# Mutating a minibinder against a bacterial YbaK-like protein

The target is a bacterial YbaK/aminoacyl-tRNA synthetase-associated domain-containing protein. Its site spans strands, a helix and loops, mixing aromatic and basic side chains.

Target: MNNELELKIDLEVIDLPVMAEGEYDEIARVLDVPIEAVVRVTLFRCNGGFLAMITSANRRLNFAATFSKTKLQWCAVPNEEEMRELGTVDGTNPFFLATNQRVQMIIDAKLLEQKNIVVLLGDHRAIKTTLNHFMVGTMPKVQGGISLPKKFD

Starting binder, 68 residues: SRPREEIARRVRAAARRVPDVPEEVIRSTVEALVKFYDPVGYSVEELKRGLDEDELAKFVEGAKRHQQ

Here is the predicted structure of the unmutated complex.
């Protein structure tokens, strides 16, 4: 397999159609990727700074396990001032968040089953990349058991 | 919805075990748990089993300390 072709694909920024952030099923459909490969970033204000949870877009977060495994004392939804101090509008771009030392990044071990992923950059842009490139670029801590399969009820 | 109401009920129950919790801390805690659980994806029964009151009280106490 040609590594230059795969690297070229991994680095390509894609303009998404006019759709709201959080429309992960539509993003997966437009980009022709499984929903499990679309990365969701969820940002919390917490003790000592912020926590960014990185999961597949179609999985639910597991509070009890996250709280236990990360030794959180508390968390909250960041307010506008906190978001402005981070320099982010919506907290979705993990490559940007990873540049801030006050942001603790954890990645759900289940996401590591994906070799190729889609990462949202904000402002209707995404990148297809490899999990390995993502891990090198963001250096998150791997946590098992912080997500659950989505249910309909 | 019922799942969101269950989260709120459980947080308020836990908050009664912590002295002098401001209403804003309660609401902020509910918002954080709603964001964690995405209530559309959890049943009321899953929330009842997954929201340990002792752990919630510690969470509420932590949130109180950091807001004040």
């Amino acid at each position: 397999m040609n590594n230059e072709l795969e690297l070229k694909i991994d680095l390509e920024v894609i303009d998404l159609p006019v759709m709201a952030e959080g429309e992960y099923d539509e993003i997966a459909r437009v980009l022709d990727v499984p929903i499990e490969a679309v990365v969701r970033v969820t940002l919390f204000r917490c003790n000592g700074g912020f926590l960014a949870m990185i999961t597949s877009a179609n999985r639910r977060l597991n509070f009890a396990a996250t709280f236990s495994k990360t030794k959180l004392q508390w968390c909250a939804v960041p307010n506008e001032e906190e978001m402005r101090e981070l320099g982010t509008v919506d907290g979705t771009n993990p490559f940007f968040l990873a540049t801030n030392q006050r942001v603790q990044m954890i990645i759900d071990a289940k996401l590591l089953e994906q070799k190729n992923i889609v990462v949202l950059l904000g402002d209707h842009r995404a990148i297809k990349t490899t999990l390995n490139h993502f891990m090198v670029g963001t250096m998150p801590k791997v946590q098992g058991g912080i997500s659950l399969p989505k249910k309909f009820d | 919805s019922r799942p969101r109401e269950e989260i709120a009920r459980r947080v308020r129950a836990a908050a009664r075990r912590v002295p002098d919790v401001p209403e804003e801390v309660i609401r902020s805690t509910v918002e954080a748990l709603v964001k964690f659980y995405d209530p559309v994806g959890y049943s009321v029964e899953e929330l009842k089993r997954g929201l340990d009151e002792d752990e919630l009280a510690k969470f509420v106490e932590g949130a109180k300390r950091h807001q004040q």

All structures and binding changes here come from a prediction model, not from measurement. Each round mutates the best design so far, called the baseline.

## Round 1: S43N

Binder Ser43, in a loop, has no stable target contact. Predicted affinity following S43N turns out essentially unchanged, and the baseline stays. The variant's pose is uncertain, so asparagine's contacts are unknown.

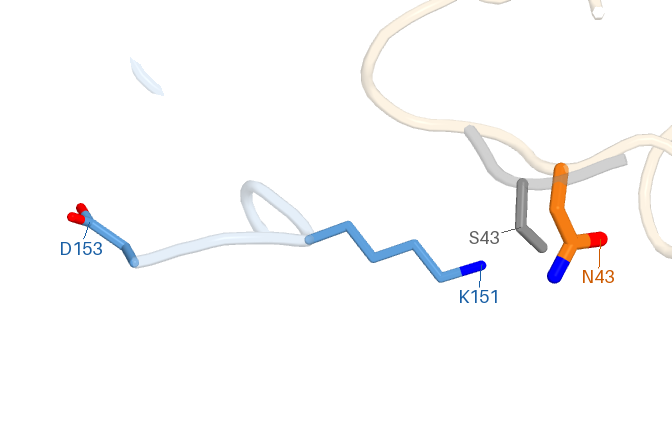
S43N near target Lys151 and Asp153, with the old side chain gray, the new one orange and target residues blue. Each close-up shows one of several predicted models, with close polar atoms joined by dashes; the text goes by what most predictions agree on, which may be fewer bonds.

## Round 2: F36V, A63L, H66F

Binder Phe36, in helix 2, sits among target Phe44, Met53, Leu61, Phe63, Thr66 and Cys75. In helix 4, Ala63 and His66 touch target Trp74, His66 with a hydrogen bond.

Our model suggests that these mutations hinder recognition, and they are dropped. No reliable pose emerges. Valine may underfill the hydrophobic patch, though the other changes could also be responsible.

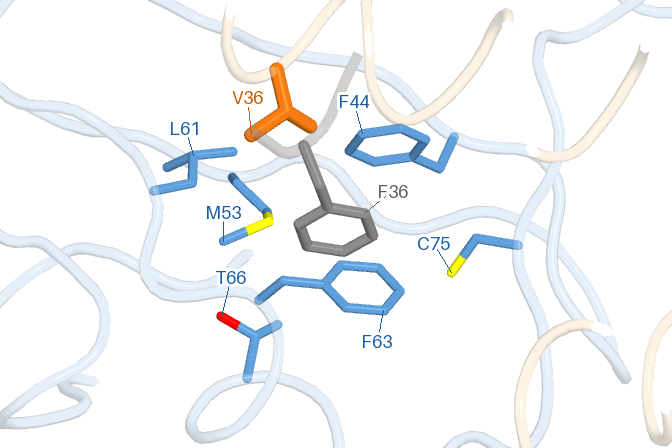
F36V with target Phe44, Met53, Leu61, Phe63, Thr66 and Cys75.

## Round 3: F36Y, Y42H, E46S

Besides Phe36, this round changes binder Tyr42, which hydrogen-bonds to the target's Leu61 backbone, and Glu46, which forms salt bridges with target Arg60 and Lys151.

The variant shows poorer predicted binding and is discarded. Its placement is uncertain, but a hydroxyl in the hydrophobic patch or the lost negative charge could be costly.

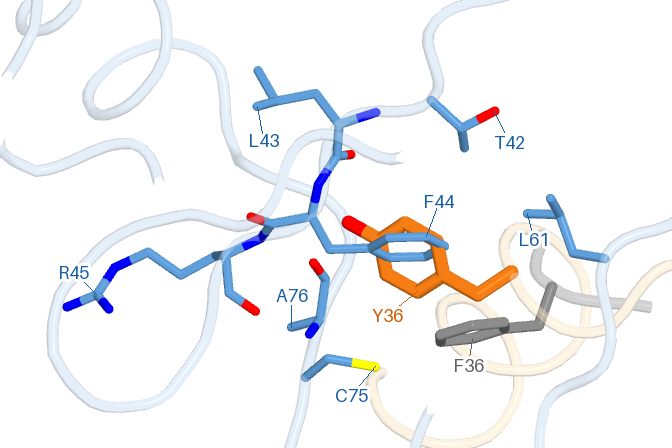
F36Y overlaid on the baseline pose, with target Phe44, Leu61 and Cys75.

## Round 4: F59H, H66G

Binder Phe59, in helix 4, lies against target Phe63, Phe67, Trp74 and Cys75, while His66 hydrogen-bonds to Trp74. Computed affinity following the pair turns out higher, making this the baseline.

His59 keeps those neighbors and adds a hydrogen bond to the target's Cys75 backbone, which phenylalanine's ring cannot make. Gly66 only grazes the target, but the binder's Gly62 backbone now bonds to Trp74, and Gln67 rests against it. Either mutation could drive the gain.

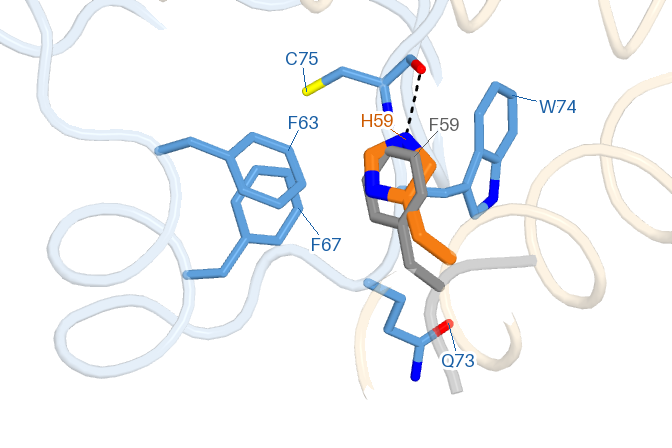
F59H with target Phe63, Phe67, Trp74 and Cys75.

## Round 5: Q67L

Binder Gln67, near the end of helix 4, touches target Trp74. Our model suggests that Q67L enhances recognition, and it is carried forward. Leu67 contacts both Trp74 and target Arg45. A nonpolar side chain probably covers the indole ring better than an amide does.

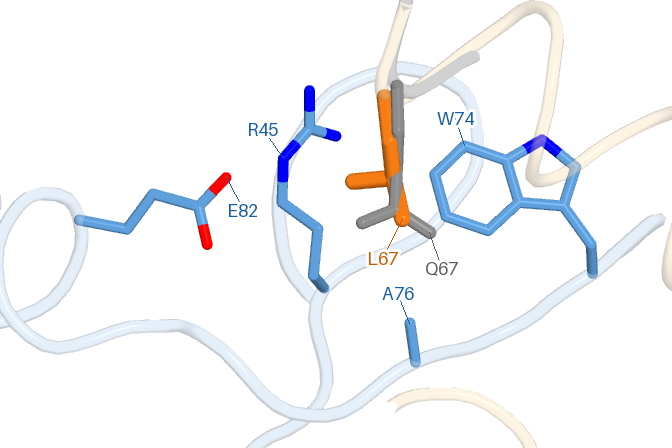
Q67L with target Arg45, Trp74, Ala76 and Glu82.

## Round 6: E46R

Binder Glu46, in helix 3, pairs with target Arg60 and Lys151. The E46R variant shows much poorer predicted binding and is rejected. The model cannot place it reliably. The likely cause is repulsion, since a positive charge now faces basic target residues.

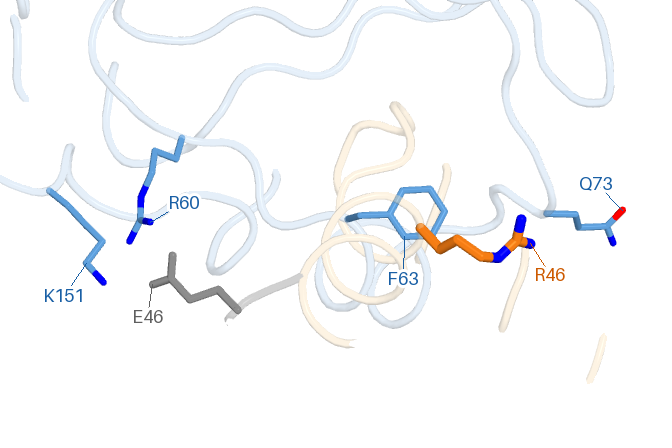
E46R overlaid on the baseline pose, with target Arg60 and Lys151.

## Round 7: F36M, K58R

Binder Phe36 fills the patch around target Phe44, Leu61 and Phe63, while Lys58 in helix 4 has no lasting contact. Predicted affinity following these mutations turns out lower, so the baseline stands.

Met36 keeps much of the patch but loses target Asn62 and Cys75, and Arg58 remains unengaged. Reduced packing may matter in this background, though neither mutation is tested alone.

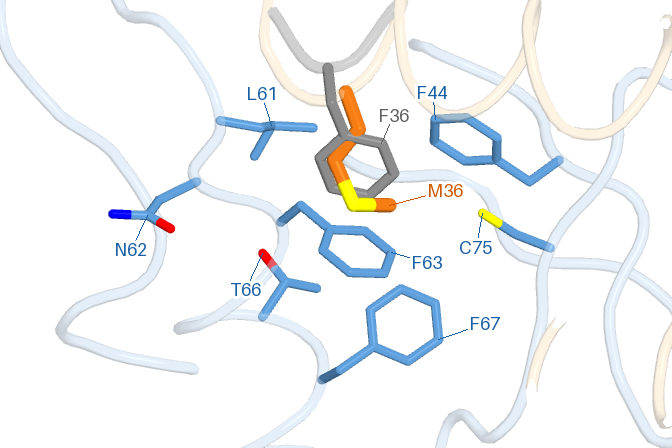
F36M with target Phe44, Leu61, Asn62, Phe63 and Cys75.

## Round 8: D52P

Binder Asp52 lies in a loop away from the target. Our model suggests that D52P has little effect on recognition, and it is not kept. Proline also makes no contact, which probably explains the tolerance.

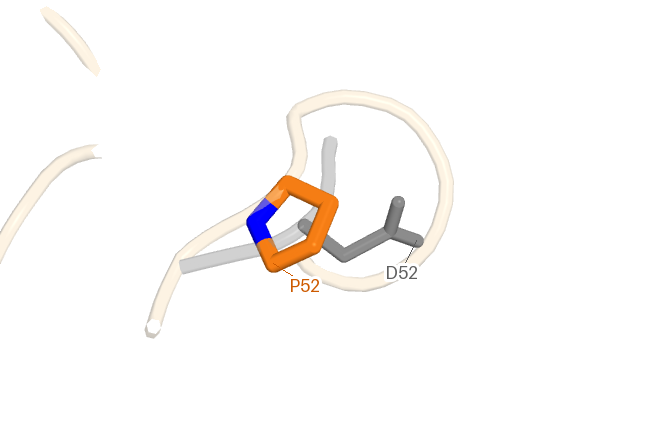
D52P, with no target residue close enough to draw.

## Round 9: L33R, V40A, E46Q

Binder Leu33, in helix 2, touches target Phe63, loop residue Val40 touches target Arg60, and Glu46 pairs with Arg60 and Lys151.

The variant shows far poorer predicted binding, lacks a dependable pose and is dropped. Placing a charge against an aromatic patch and neutralizing the acid are both plausible causes.

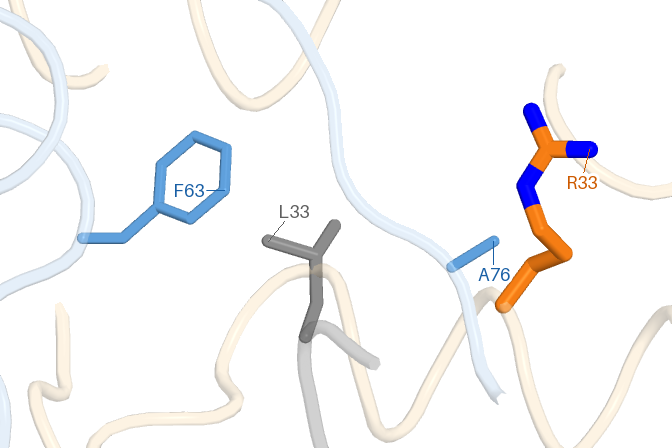
L33R overlaid on the baseline pose, with target Phe63 and Ala76.

## Round 10: F36M, Y37L, V40E

Binder Phe36 occupies the hydrophobic patch, Tyr37 leans on target Phe63, and Val40 meets target Arg60. Modelled affinity following these mutations turns out higher, and all enter the baseline.

Met36 contacts target Phe44, Leu61, Phe63 and Phe67 and forms a backbone-to-backbone hydrogen bond with Leu61. Leu37 retains Phe63, while Glu40 has no stable partner. Binder Asp38 reaches target Lys150 and Leu56 reaches Phe63, although Tyr42 loses its Leu61 bond and Glu46 its Arg60 bridge. Given round 7, methionine's value seems to depend on the accompanying changes.

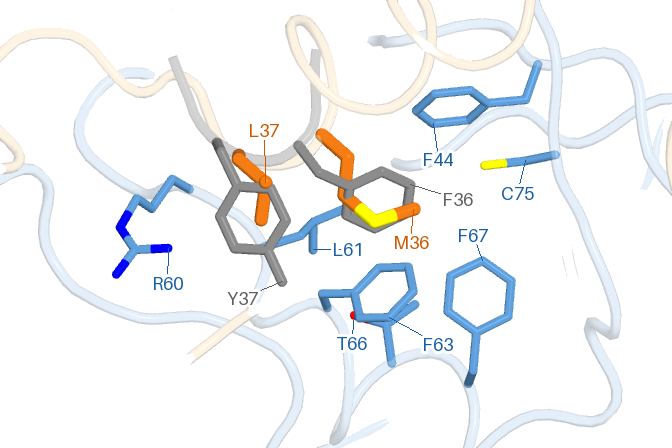
F36M and Y37L with target Phe44, Arg60, Leu61, Phe63 and Phe67.

## Round 11: R2L, A32V, G50L

Binder Arg2 in helix 1 is off the interface, Ala32 in helix 2 touches target Phe44, Cys75 and Ala76, and Gly50 in helix 3 skims target Phe63. Our model suggests that the mutations enhance recognition, giving a new baseline.

Leu2 makes no contact, Val32 keeps Cys75 and Ala76, and Leu50 reaches target Leu148. Binder Asp38 gains a salt bridge with target Arg60, and Lys35 recovers a hydrogen bond to the target's Leu43 backbone. The added hydrophobic and polar contacts may both help.

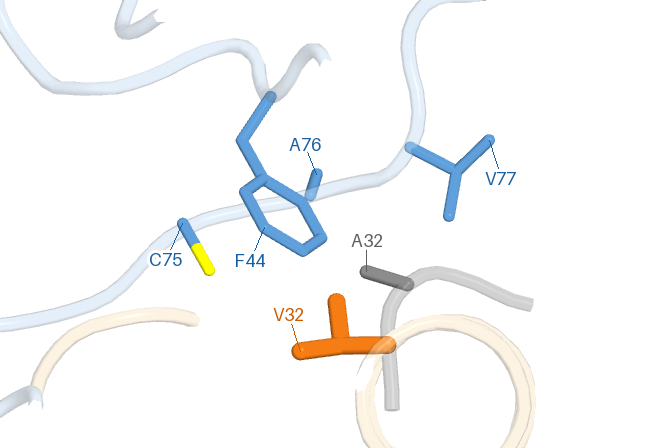
A32V with target Phe44, Cys75, Ala76 and Val77.

## Round 12: L37Y, A63V

Binder Leu37 now only brushes target Arg60 and Leu61, and Ala63 sits against target Trp74. The variant shows much poorer predicted binding and is rejected.

Tyr37 gains contacts with target Leu61, Phe63 and Leu148, plus hydrogen bonds, and Val63 keeps Trp74. However, binder Asp38 loses its salt bridges to target Arg60 and Lys150. The added bulk may shift the loop, costing more than the new packing returns.

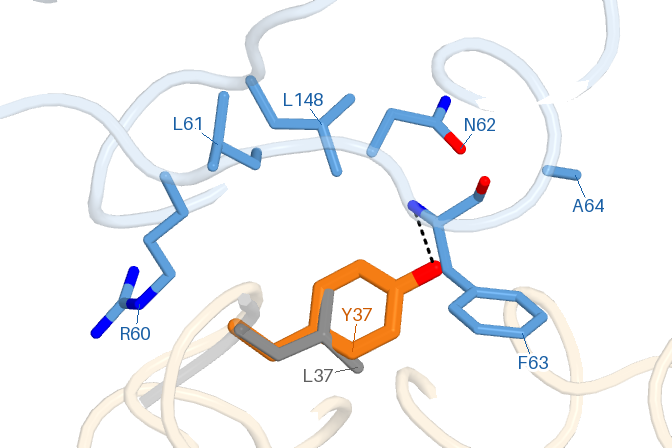
L37Y with target Arg60, Leu61, Phe63 and Leu148.

## Round 13: L33M, G41A, Y42F

Binder Leu33 touches target Phe63. In the loop, Gly41 lies near target Lys151 and Phe152, and Tyr42 rests on Leu148 and Lys151. Predicted affinity following these mutations turns out lower, and none is kept.

Met33 retains Phe63, Ala41 stays marginal, and Phe42 trades Lys151 for target Arg60. Binder Asp38 loses its Lys150 bridge and Ala63 its Trp74 contact, suggesting a less favorable seating.

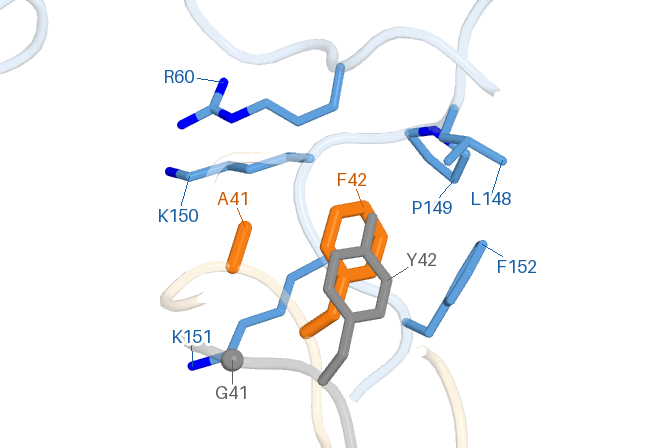
Y42F and G41A with target Arg60, Leu148, Lys150 and Lys151.

## Round 14: D38E, E46D

Binder Asp38 bridges to target Arg60 and Lys150, and Glu46 to Lys151. Our model suggests that these swaps leave recognition about the same, so the baseline remains.

Glu38 pairs with target Arg40 and Arg60, while Asp46 touches target Phe152 and forms no salt bridge. Negative charge here may matter more than the exact pairing.

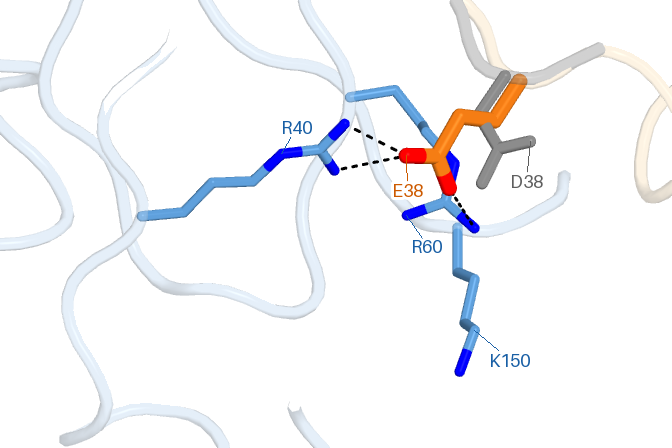
D38E with target Arg40, Arg60 and Lys150.

## Round 15: E46D, E55L, A63I

Binder Glu46 pairs with target Lys151, Glu55 in helix 4 grazes target Phe63 and Ala64, and Ala63 meets target Trp74. The variant shows poorer predicted binding and is set aside.

Asp46 loses contact, Leu55 settles against Phe63 and Ala64, and Ile63 touches Trp74 and Cys75. Binder Leu67 comes off Trp74, perhaps crowded out by isoleucine.

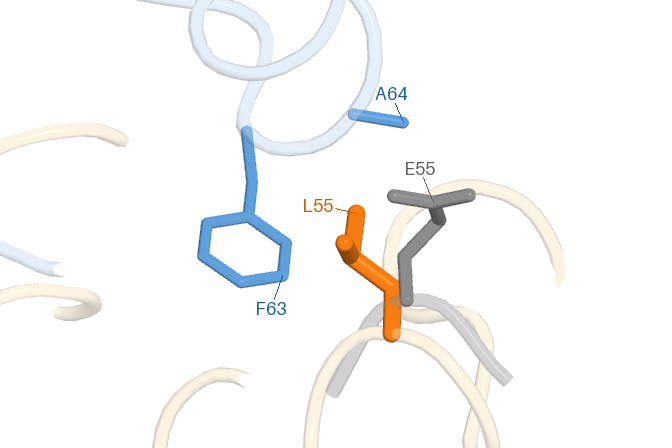
E55L with target Phe63 and Ala64.

## Round 16: E55A, L67M

Binder Glu55 lies at the edge of target Phe63 and Ala64, and Leu67 covers target Trp74. Computed affinity following the pair turns out roughly unchanged, and the baseline is retained. Ala55 contacts Phe63 and Ala64, and Met67 keeps Trp74, apparently serving the same nonpolar role as leucine.

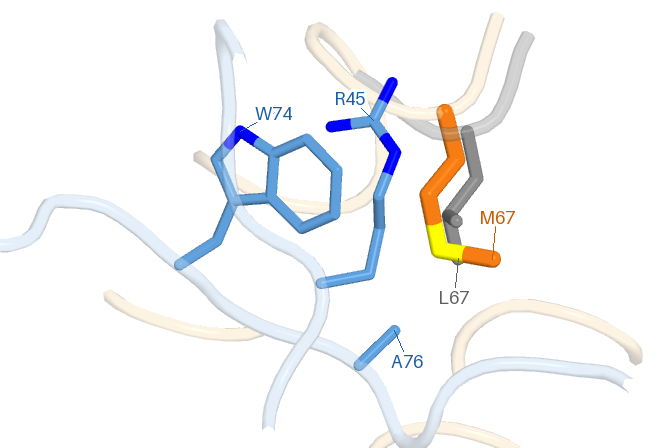
L67M with target Arg45, Trp74 and Ala76.

## The best design

The round 11 design is the best overall, carrying R2L, A32V, F36M, Y37L, V40E, G50L, F59H, H66G and Q67L. It is predicted to bind far better than the start, with a confidently modelled interface.

Final binder: SLPREEIARRVRAAARRVPDVPEEVIRSTVEVLVKMLDPEGYSVEELKRLLDEDELAKHVEGAKRGLQ

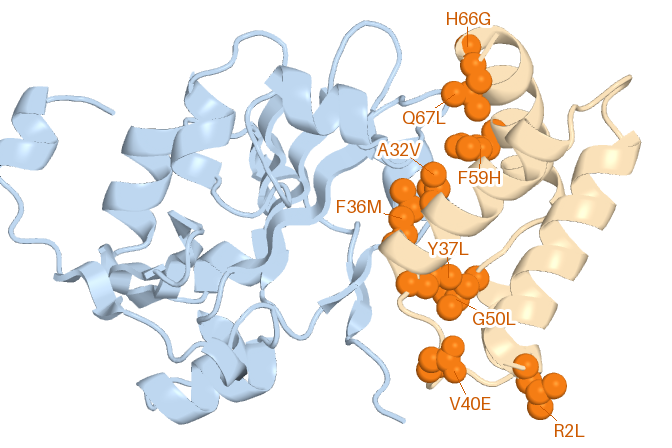
The final complex, with the target pale blue, the binder pale orange and mutated side chains as orange spheres.

## What this target wants from a binder

The predictions favor hydrophobic cover for the target's Phe44, Leu61, Phe63 and Phe67, supplied by binder Met36 with Leu33 and Leu56. Alongside, binder Val32 meets target Cys75 and Ala76, Lys35 bonds to the target's Leu43 backbone, and Tyr42 and Leu50 cover target Leu148.

Around target Trp74, they favor a ring at binder position 59 that can hydrogen-bond to the Cys75 backbone, alanine at 63, and leucine or methionine at 67. Facing target Arg60, Lys150 and Lys151, they favor acids at binder positions 38 and 46.

The clearest thing to avoid is positive charge at binder position 46. Larger residues at 63, arginine at 33 and a return to tyrosine at 37 also accompany predicted losses, though only in combination with other mutations.